A nanobody against an actinomycete YlxR family protein

A tyrosine stood out at this site, set on a helix beside several alanines, near a short strand and a proline-containing loop. The target was a YlxR family protein from Actinomycetes, possibly a single domain of it, and the binder was a nanobody of 119 residues. All structures and outcomes here were predicted by computation, and none was measured.

Target sequence: MVSPNRSRKGSARAQPVRTCIGCRDRVTPSELIRIVAVVSGSAVTAVPDPRRSAPGRGAHLHPSLACLELAVRRKAFTRALRVEGQIELAAVKAYLGDPEGSLTSPPDQVSSTTTSPPGGAHR

Starting nanobody: EVQLVESGGGVVQPGGSLRLSCAASGSFSGVIVSAWYRQAPGKQRELVALIDFLGRTASADSVKGRFTISRVNAKDTVYLQMNSLRPEDTALYYCYMVVYPGPPLVAYWGQGTLVTVSS

In silico complex, binder last:
Amino acid sequence: MVSPNRSRKGSARAQPVRTCIGCRDRVTPSELIRIVAVVSGSAVTAVPDPRRSAPGRGAHLHPSLACLELAVRRKAFTRALRVEGQIELAAVKAYLGDPEGSLTSPPDQVSSTTTSPPGGAHR
Amino acid sequence: EVQLVESGGGVVQPGGSLRLSCAASGSFSGVIVSAWYRQAPGKQRELVALIDFLGRTASADSVKGRFTISRVNAKDTVYLQMNSLRPEDTALYYCYMVVYPGPPLVAYWGQGTLVTVSS
């Protein structure tokens, strides 16, 4: 006996599994954000698609900076999204709520840009 | 088709301020991401600031605290407020948007607006 004639086997149809491209765990899609690539000329941008309505190939990631870092280290975005070259991740970082909003590096103790009030020209 | 029209560039002295604006026109149903990029002579184009459809932002470390990106959803317009400008901010500034005109998602670039910071 399987639930062969339960329409409820159809209810399991709403629960596909997806792999997080960071940690590689297989989980339900509700635990992951979907990310798609947008290519314009030589620029490739990863953008979140929280409504899963954007067409095309998607990658799935736990909404955590830890999984983002793993995915970056493994170059998983370029493979999963099947794009070439450098991919801009700033939109994904912003969506994850990166407190610094840094595009490339941790920006804590921001005295590095100025040791005194900015003002550049003699103020 | 979608067109991005930038304005607000110009010549300004160090320490001055400018506000760039970018208005999207054409047929689309929503903006997923808006951003400003810049390209100085002899350098690669770099992301300056980004705002997503939830209003979350990111900015380059070199402009953090000086530049602020904002957006007015009803007008599909994005702004870059640039304060405390420095000579190294001299560049051609480009508006960039990822929109939902139909499948697939499409990115558009503006033509660029020149910002020159010099005494």
């Amino acid at each position: 006996m399987v639930s062969p004639n339960r329409s409820r086997k159809g209810s399991a149809r709403a629960q596909p599994v997806r792999t997080c491209i960071g940690c590689r765990d297989r989980v339900t899609p509700s635990e992951l954000i979907r990310i798609v690539a947008v290519v314009s000329g030589s620029a490739v941008t990863a953008v979140p698609d929280p409504r899963r309505s954007a067409p095309g190939r998607g990658a799935h990631l736990h909404p955590s900076l830890a999984c983002l870092e793993l995915a970056v280290r493994r170059k998983a975005f370029t493979r999963a999204l099947r794009v070439e070259g450098q991919i801009e991740l700033a939109a994904v970082k912003a969506y994850l709520g990166d407190p610094e909003g840094s595009l490339t590096s941790p920006p804590d103790q921001v005295s590095s840009t100025t040791t005194s009030p900015p003002g550049g020209a003699h103020r | 088709e979608v067109q991005l029209v930038e304005s607000g560039g110009g010549v300004v002295q160090p320490g001055g301020s400018l506000r760039l604006s970018c208005a999207a026109s054409g047929s689309f149903s929503g903006v997923i991401v808006s951003a400003w990029y810049r390209q100085a002579p002899g350098k690669q184009r770099e992301l300056v600031a980004l705002i997503d459809f939830l209003g979350r932002t990111a900015s380059a470390d070199s402009v953090k605290g000086r530049f602020t990106i904002s957006r007015v959803n009803a007008k599909d317009t994005v702004y870059l407020q640039m304060n405390s400008l420095r000579p190294e901010d001299t560049a051609l500034y480009y508006c960039y948007m990822v929109v939902y005109p139909g499948p697939p998602l499409v990115a558009y670039w503006g033509q660029g607006t020149l910002v020159t910071v010099s005494s």

Numbering runs sequentially along each chain and follows no antibody scheme. At the outset, the binder's CDR2 covered the target helix, with Phe53, Leu54 and Arg56 gathered around the target's Tyr95. CDR3 lay across the strand and loop. Each variant was built on the current lead, the best design up to that point, and compared with it.

With Arg56Leu in CDR2 and Leu105Ile and Val106Met in CDR3, the binder was predicted to bind far less avidly. Arg56 had packed on the target's Ala94 and Tyr95 and hydrogen-bonded to the Tyr95 backbone, which a leucine side chain cannot do. Leu105 had rested on target Ala54, while Val106 only grazed target Val38. No reliable pose emerged, and no single mutation could be blamed.

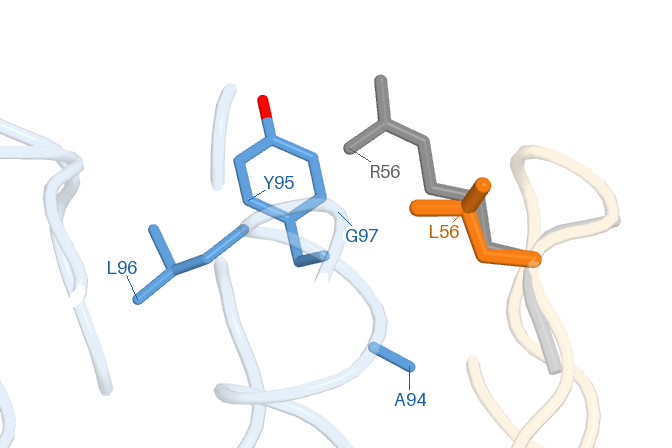
Arg56Leu overlaid on the earlier pose near target Ala94 and Tyr95, with the old side chain gray, the new one orange and target residues blue. Dashes in these pictures mark polar contacts in a single prediction; the text follows the consensus of the predictions, so the two can differ.

Leu54Phe in CDR2 and Leu105Asp in CDR3 shifted predicted binding sharply for the worse. The two leucines had packed on the target's Tyr95 and Ala54, respectively. Added bulk at the first or a charge against a methyl group at the second could have been costly, but there was no dependable model to check.

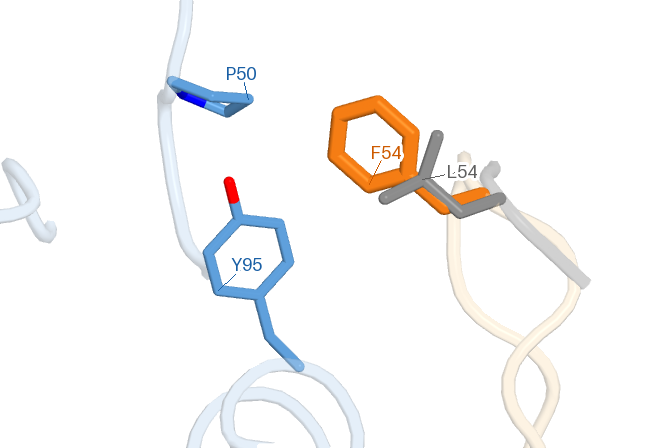
Leu54Phe superposed on the earlier pose, with target Pro50 and Tyr95.

In the variant combining Leu50Phe and Ala58Gly in CDR2 with Ala107Asp in CDR3, the modelled association was much weaker. Leu50 had sat on the target's Ala90 and Ala91, Ala58 on its Gly101, and Ala107 at the fringe of its Val38 and Ser40. The variant could not be placed with confidence, and the three effects remained entangled.

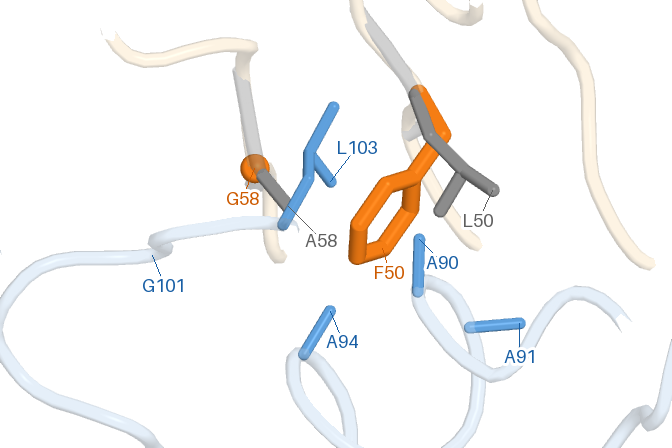
Leu50Phe and Ala58Gly on the earlier pose, near target Ala90, Ala91 and Gly101.

The Leu50Met form was predicted to perform far worse than the current lead, and it too lacked a credible pose. Methionine is also hydrophobic, so the target's Ala90 and Ala91 may have needed the compact, branched shape of leucine in particular.

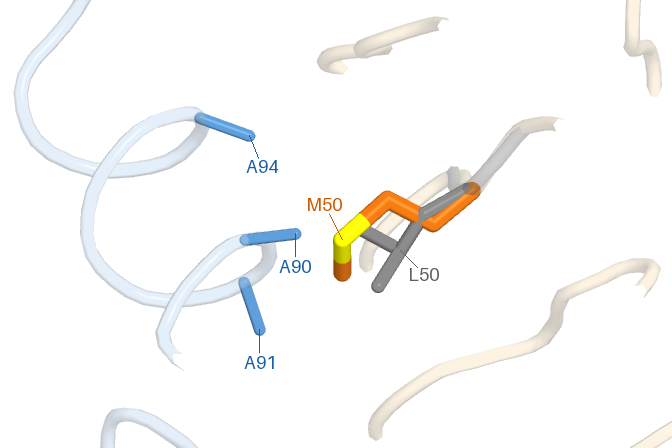
Leu50Met laid onto the earlier pose beside target Ala90, Ala91 and Ala94.

Carrying Arg56Trp and Ser59Glu in CDR2 and Tyr100Lys in CDR3, the binder was severely impaired in predicted binding. A rigid ring replaced the flexible arginine at the helix. Ser59 had only brushed the target's Gly101 and Leu103, and Tyr100 its Asp49 and Ser53. Without a settled pose, the cause stayed open.

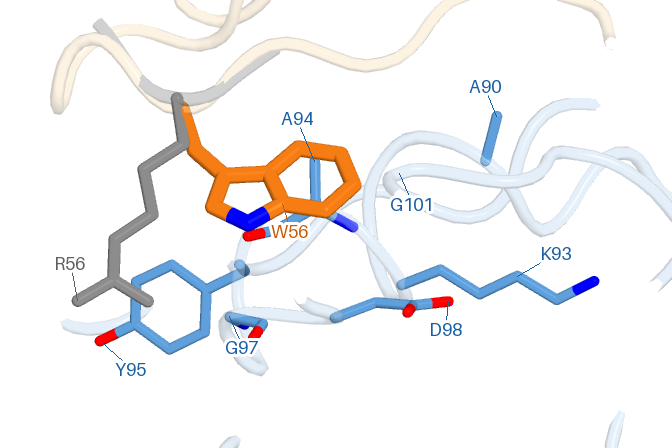
Arg56Trp on the earlier pose, among target residues including Lys93, Ala94 and Tyr95.

With Val98Met in CDR3, the binder was expected to hold the target much less tightly. Valine had packed on Val38 of the target strand. No trustworthy complex formed, perhaps because the longer side chain did not fit that close contact.

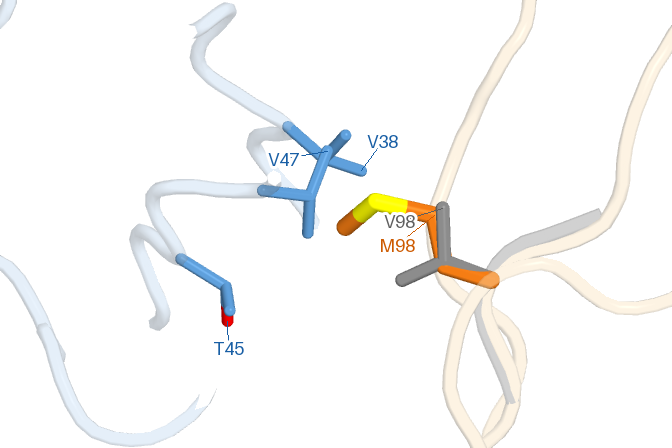
Val98Met overlaid on the earlier pose, facing target Val38, Thr45 and Val47.

Arg56Val and Ser59Gly in CDR2, with Ala107Gly in CDR3, moved computed binding strongly in the unfavorable direction. All three shortened a side chain, though only Arg56 had made substantial contact, at the target's Ala94 and Tyr95. The pose was again uncertain, and the glycines might also have loosened the binder's backbone.

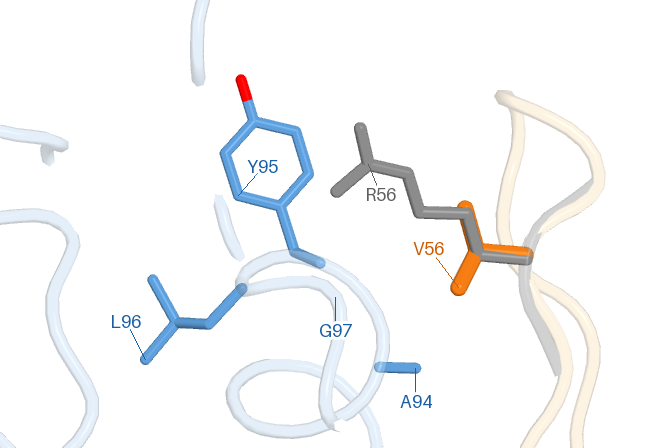
Arg56Val superposed on the earlier pose near target Ala94 and Tyr95.

In the Leu50Tyr variant, predicted binding was far weaker, with no convincing pose. Together with the methionine and phenylalanine variants, this suggested little room for anything longer or broader than leucine against the target's Ala90 and Ala91.

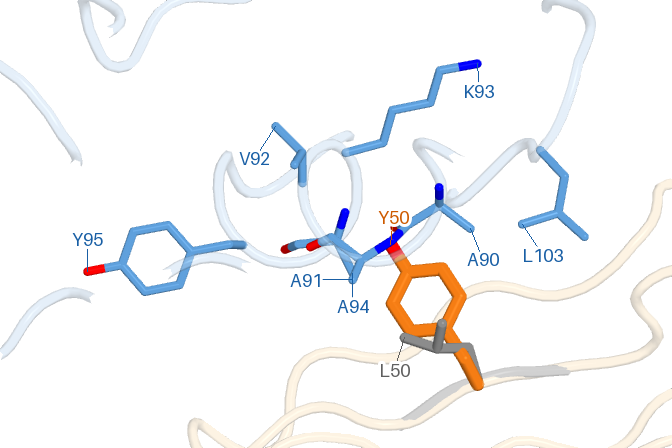
Leu50Tyr on the earlier pose, beside target Ala90, Ala91 and Ala94.

The Asp52Arg form, altered in CDR2, fared far worse in the prediction and found no reliable placement. Aspartate had made only glancing contact with the target's Ala94 and Tyr95, so lost contacts hardly explained this. A long, positive side chain may have crowded the helix or disturbed CDR2 itself.

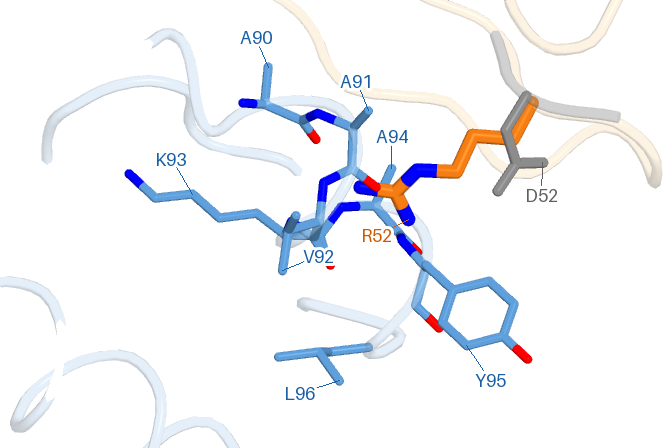
Asp52Arg laid onto the earlier pose near target Ala94 and Tyr95.

Carrying Ala58Val in CDR2, the binder was greatly improved in predicted binding. Alanine had touched the target's Gly101, whereas valine, in a shifted pose, packed on Ala90, Lys93 and Ala94 of the helix. Its two methyl groups plausibly suited the small alanines and the aliphatic stem of the lysine. This variant became the current lead.

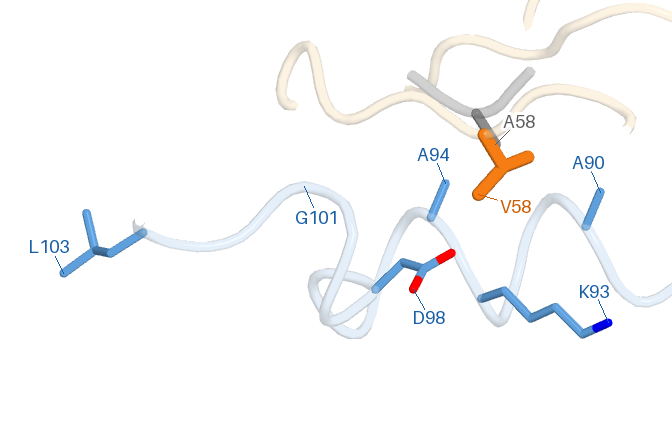
Ala58Val with target Ala90, Lys93, Ala94 and Gly101.

With the reversion Val58Ala, plus Val98Ile and Pro103Asp in CDR3, the binder was modelled as binding far less avidly. The pose moved, and Ala58 retained only target Ala90. Ile98 kept target Val38 but traded Val47 for Thr45, while position 103 remained marginal. The binder's Trp109 gained target Ala43, but its Ser29 and Ile32 lost their hold on target Arg51 and Pro50, respectively. Giving up the valine probably contributed, given the preceding result.

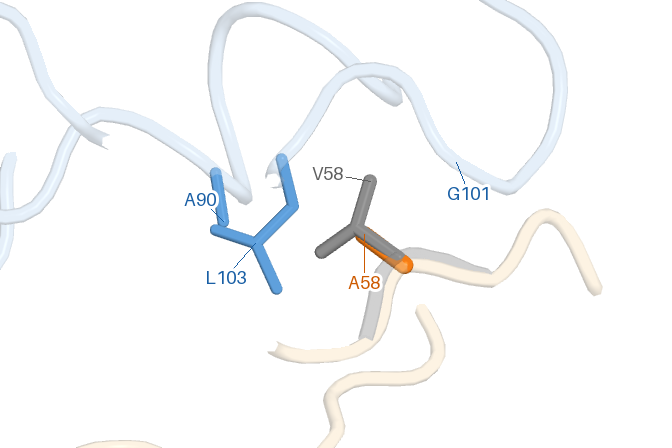
Val58Ala, with the old binder laid onto the new pose, near target Ala90, Gly101 and Leu103.

Val98Ile and Tyr100Phe, both in CDR3, lowered predicted binding steeply and left the pose unresolved. Val98 had packed on the target's Val38 and Val47. Tyr100, in the current lead, hydrogen-bonded to target Asp49 and lay against Arg51. Either the extra carbon of isoleucine or the missing hydroxyl of phenylalanine could have been responsible.

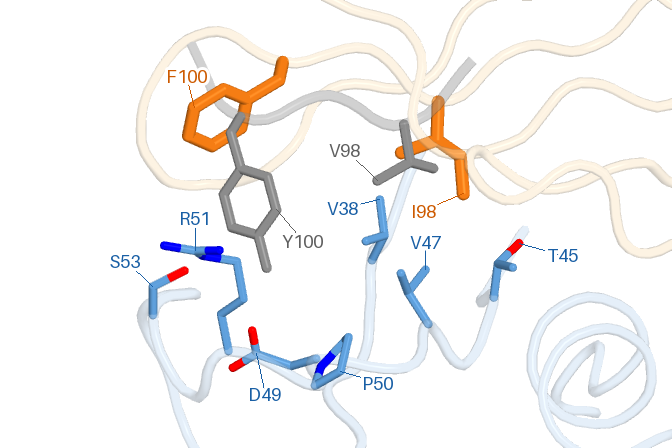
Val98Ile and Tyr100Phe with target Val38, Val47, Asp49 and Arg51.

In the variant with Gly30Glu in CDR1 and Thr57Ile in CDR2, computed binding was stronger. Glycine had scarcely reached target Arg51, but glutamate formed a salt bridge with it. Thr57 had skimmed target Ala94, and isoleucine made no lasting contact. The binder's Tyr100, Pro103 and Leu105 gained contacts with target Pro50, Ser53 and Asp49, respectively. Its Ser29 lost a backbone hydrogen bond to Arg51, and its Ile32 and Val98 slipped off target Val47 and Val38. The salt bridge was the likelier source of the gain, although it was never tested alone. Both mutations were carried forward.

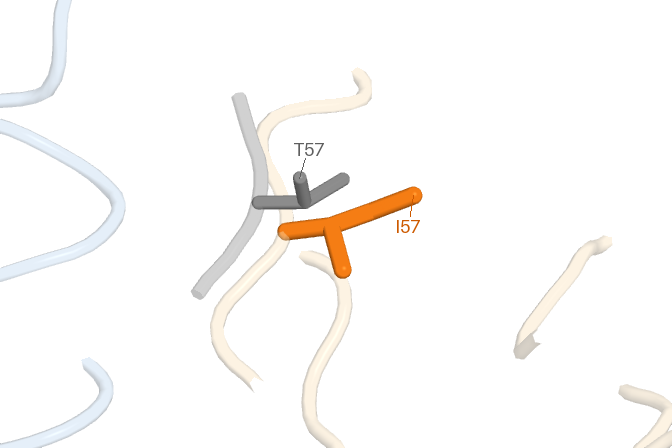
Thr57Ile, with no target residue close enough to be drawn.

The Tyr100Trp form was predicted to perform worse than the current lead. Tyrosine had hydrogen-bonded to target Asp49 and the Arg51 backbone while packing on Pro50 and Arg51. Tryptophan settled instead on target Ser53 and Ala54 as the pose shifted. The binder's Leu105 exchanged target Asp49 for Val38, and its Ser29 and Pro103 lost hydrogen bonds to the loop. A larger ring without the hydroxyl apparently could not take tyrosine's place.

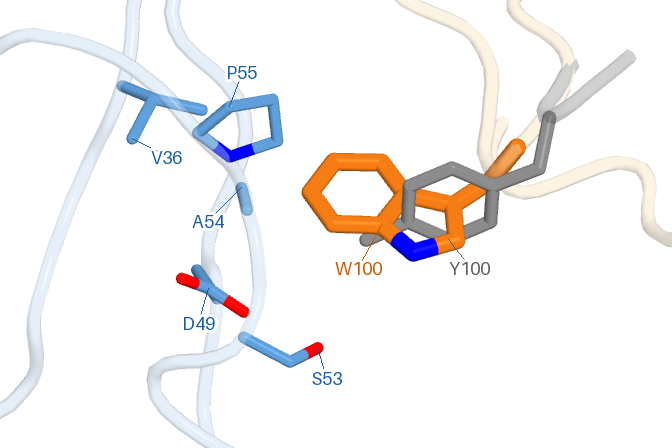
Tyr100Trp, with the old binder laid onto the new pose, near target Asp49, Ser53 and Ala54.

Carrying Arg56Gly in CDR2 with Pro103Asp and Pro104Ala in CDR3, the binder improved in predicted binding. Glycine surrendered the arginine's packing and hydrogen bond at the helix, just skirting target Ala94. Asp103 kept the backbone hydrogen bond to target Ser53, packed on that residue and added a main-chain hydrogen bond with Ala54. Ala104 rested on target Pro55 as proline had. Replacing prolines frees backbone amides, which may have let CDR3 pair more closely with the loop, though Pro103Asp had also appeared in an unfavorable combination. Arg56 was evidently dispensable in this setting, and all three mutations entered the current lead.

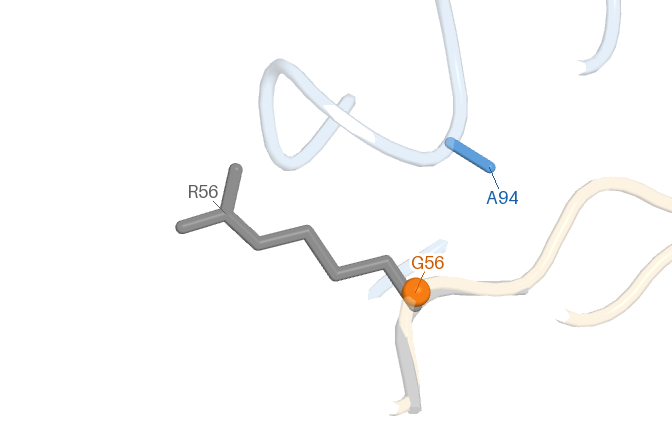
Arg56Gly, with the old binder laid onto the new pose, beside target Ala94.

With Phe53Lys in CDR2 and Leu105Ile in CDR3, the binder was expected to bind far less avidly. Phenylalanine had spanned the target's Pro50 and Tyr95, whereas lysine found no steady partner. Ile105 kept target Asp49 and Ala54 and added Val38. The pose shifted, costing the binder's Ile32 its contact with target Pro50 and Asp103 its main-chain bond with Ala54. Loss of the aromatic ring seemed the more probable cause, though it was not isolated.

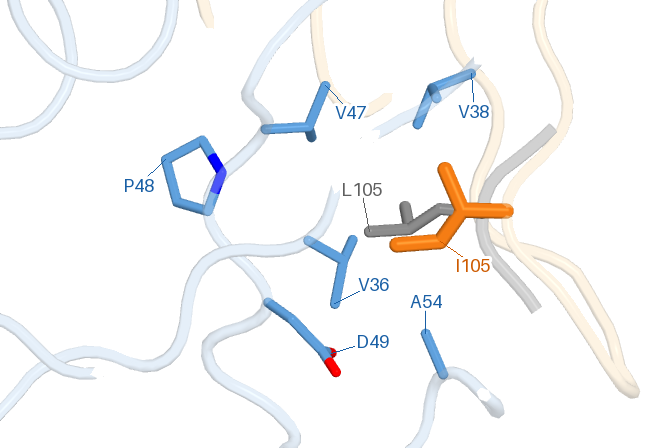
Leu105Ile with target Val38, Asp49 and Ala54.

The best design overall therefore carried Gly30Glu, Arg56Gly, Thr57Ile, Ala58Val, Pro103Asp and Pro104Ala. It was predicted to bind far better than the starting nanobody, through a confidently modelled interface.

Final nanobody: EVQLVESGGGVVQPGGSLRLSCAASGSFSEVIVSAWYRQAPGKQRELVALIDFLGGIVSADSVKGRFTISRVNAKDTVYLQMNSLRPEDTALYYCYMVVYPGDALVAYWGQGTLVTVSS

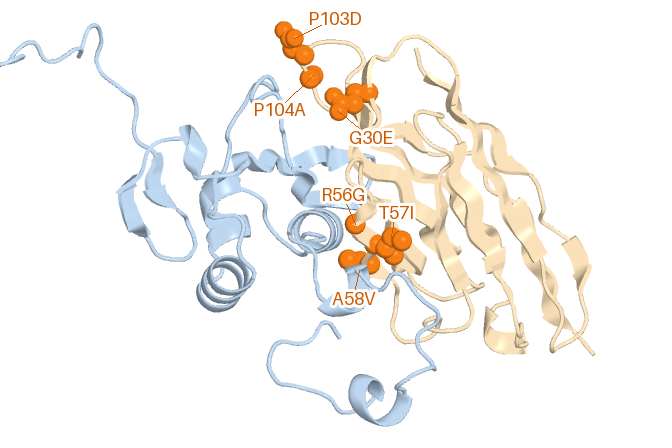
The final complex, with the target pale blue, the binder pale orange and side chains that differ from the start as orange spheres.

On the target helix, the predictions favored compact hydrophobic side chains: valine at binder position 58, the one gain isolated by a single mutation, and leucine at 50. Around target Tyr95, they favored keeping the binder's Asp52, Phe53 and Leu54. At the target loop they favored polar partners, with the binder's Ser29 and Glu30 on Arg51, Tyr100 on Asp49 and the Arg51 backbone, and the Asp103 backbone along Ser53 and Ala54. The binder's Val98 packed on the target strand, where its Tyr96 and Trp109 hydrogen-bonded to Thr45 and Ser40, although those two were never varied. The predictions disfavored larger side chains at binder positions 50, 98 and 100 and arginine at 52, and, less certainly, lysine at 53 and any replacement of Leu105.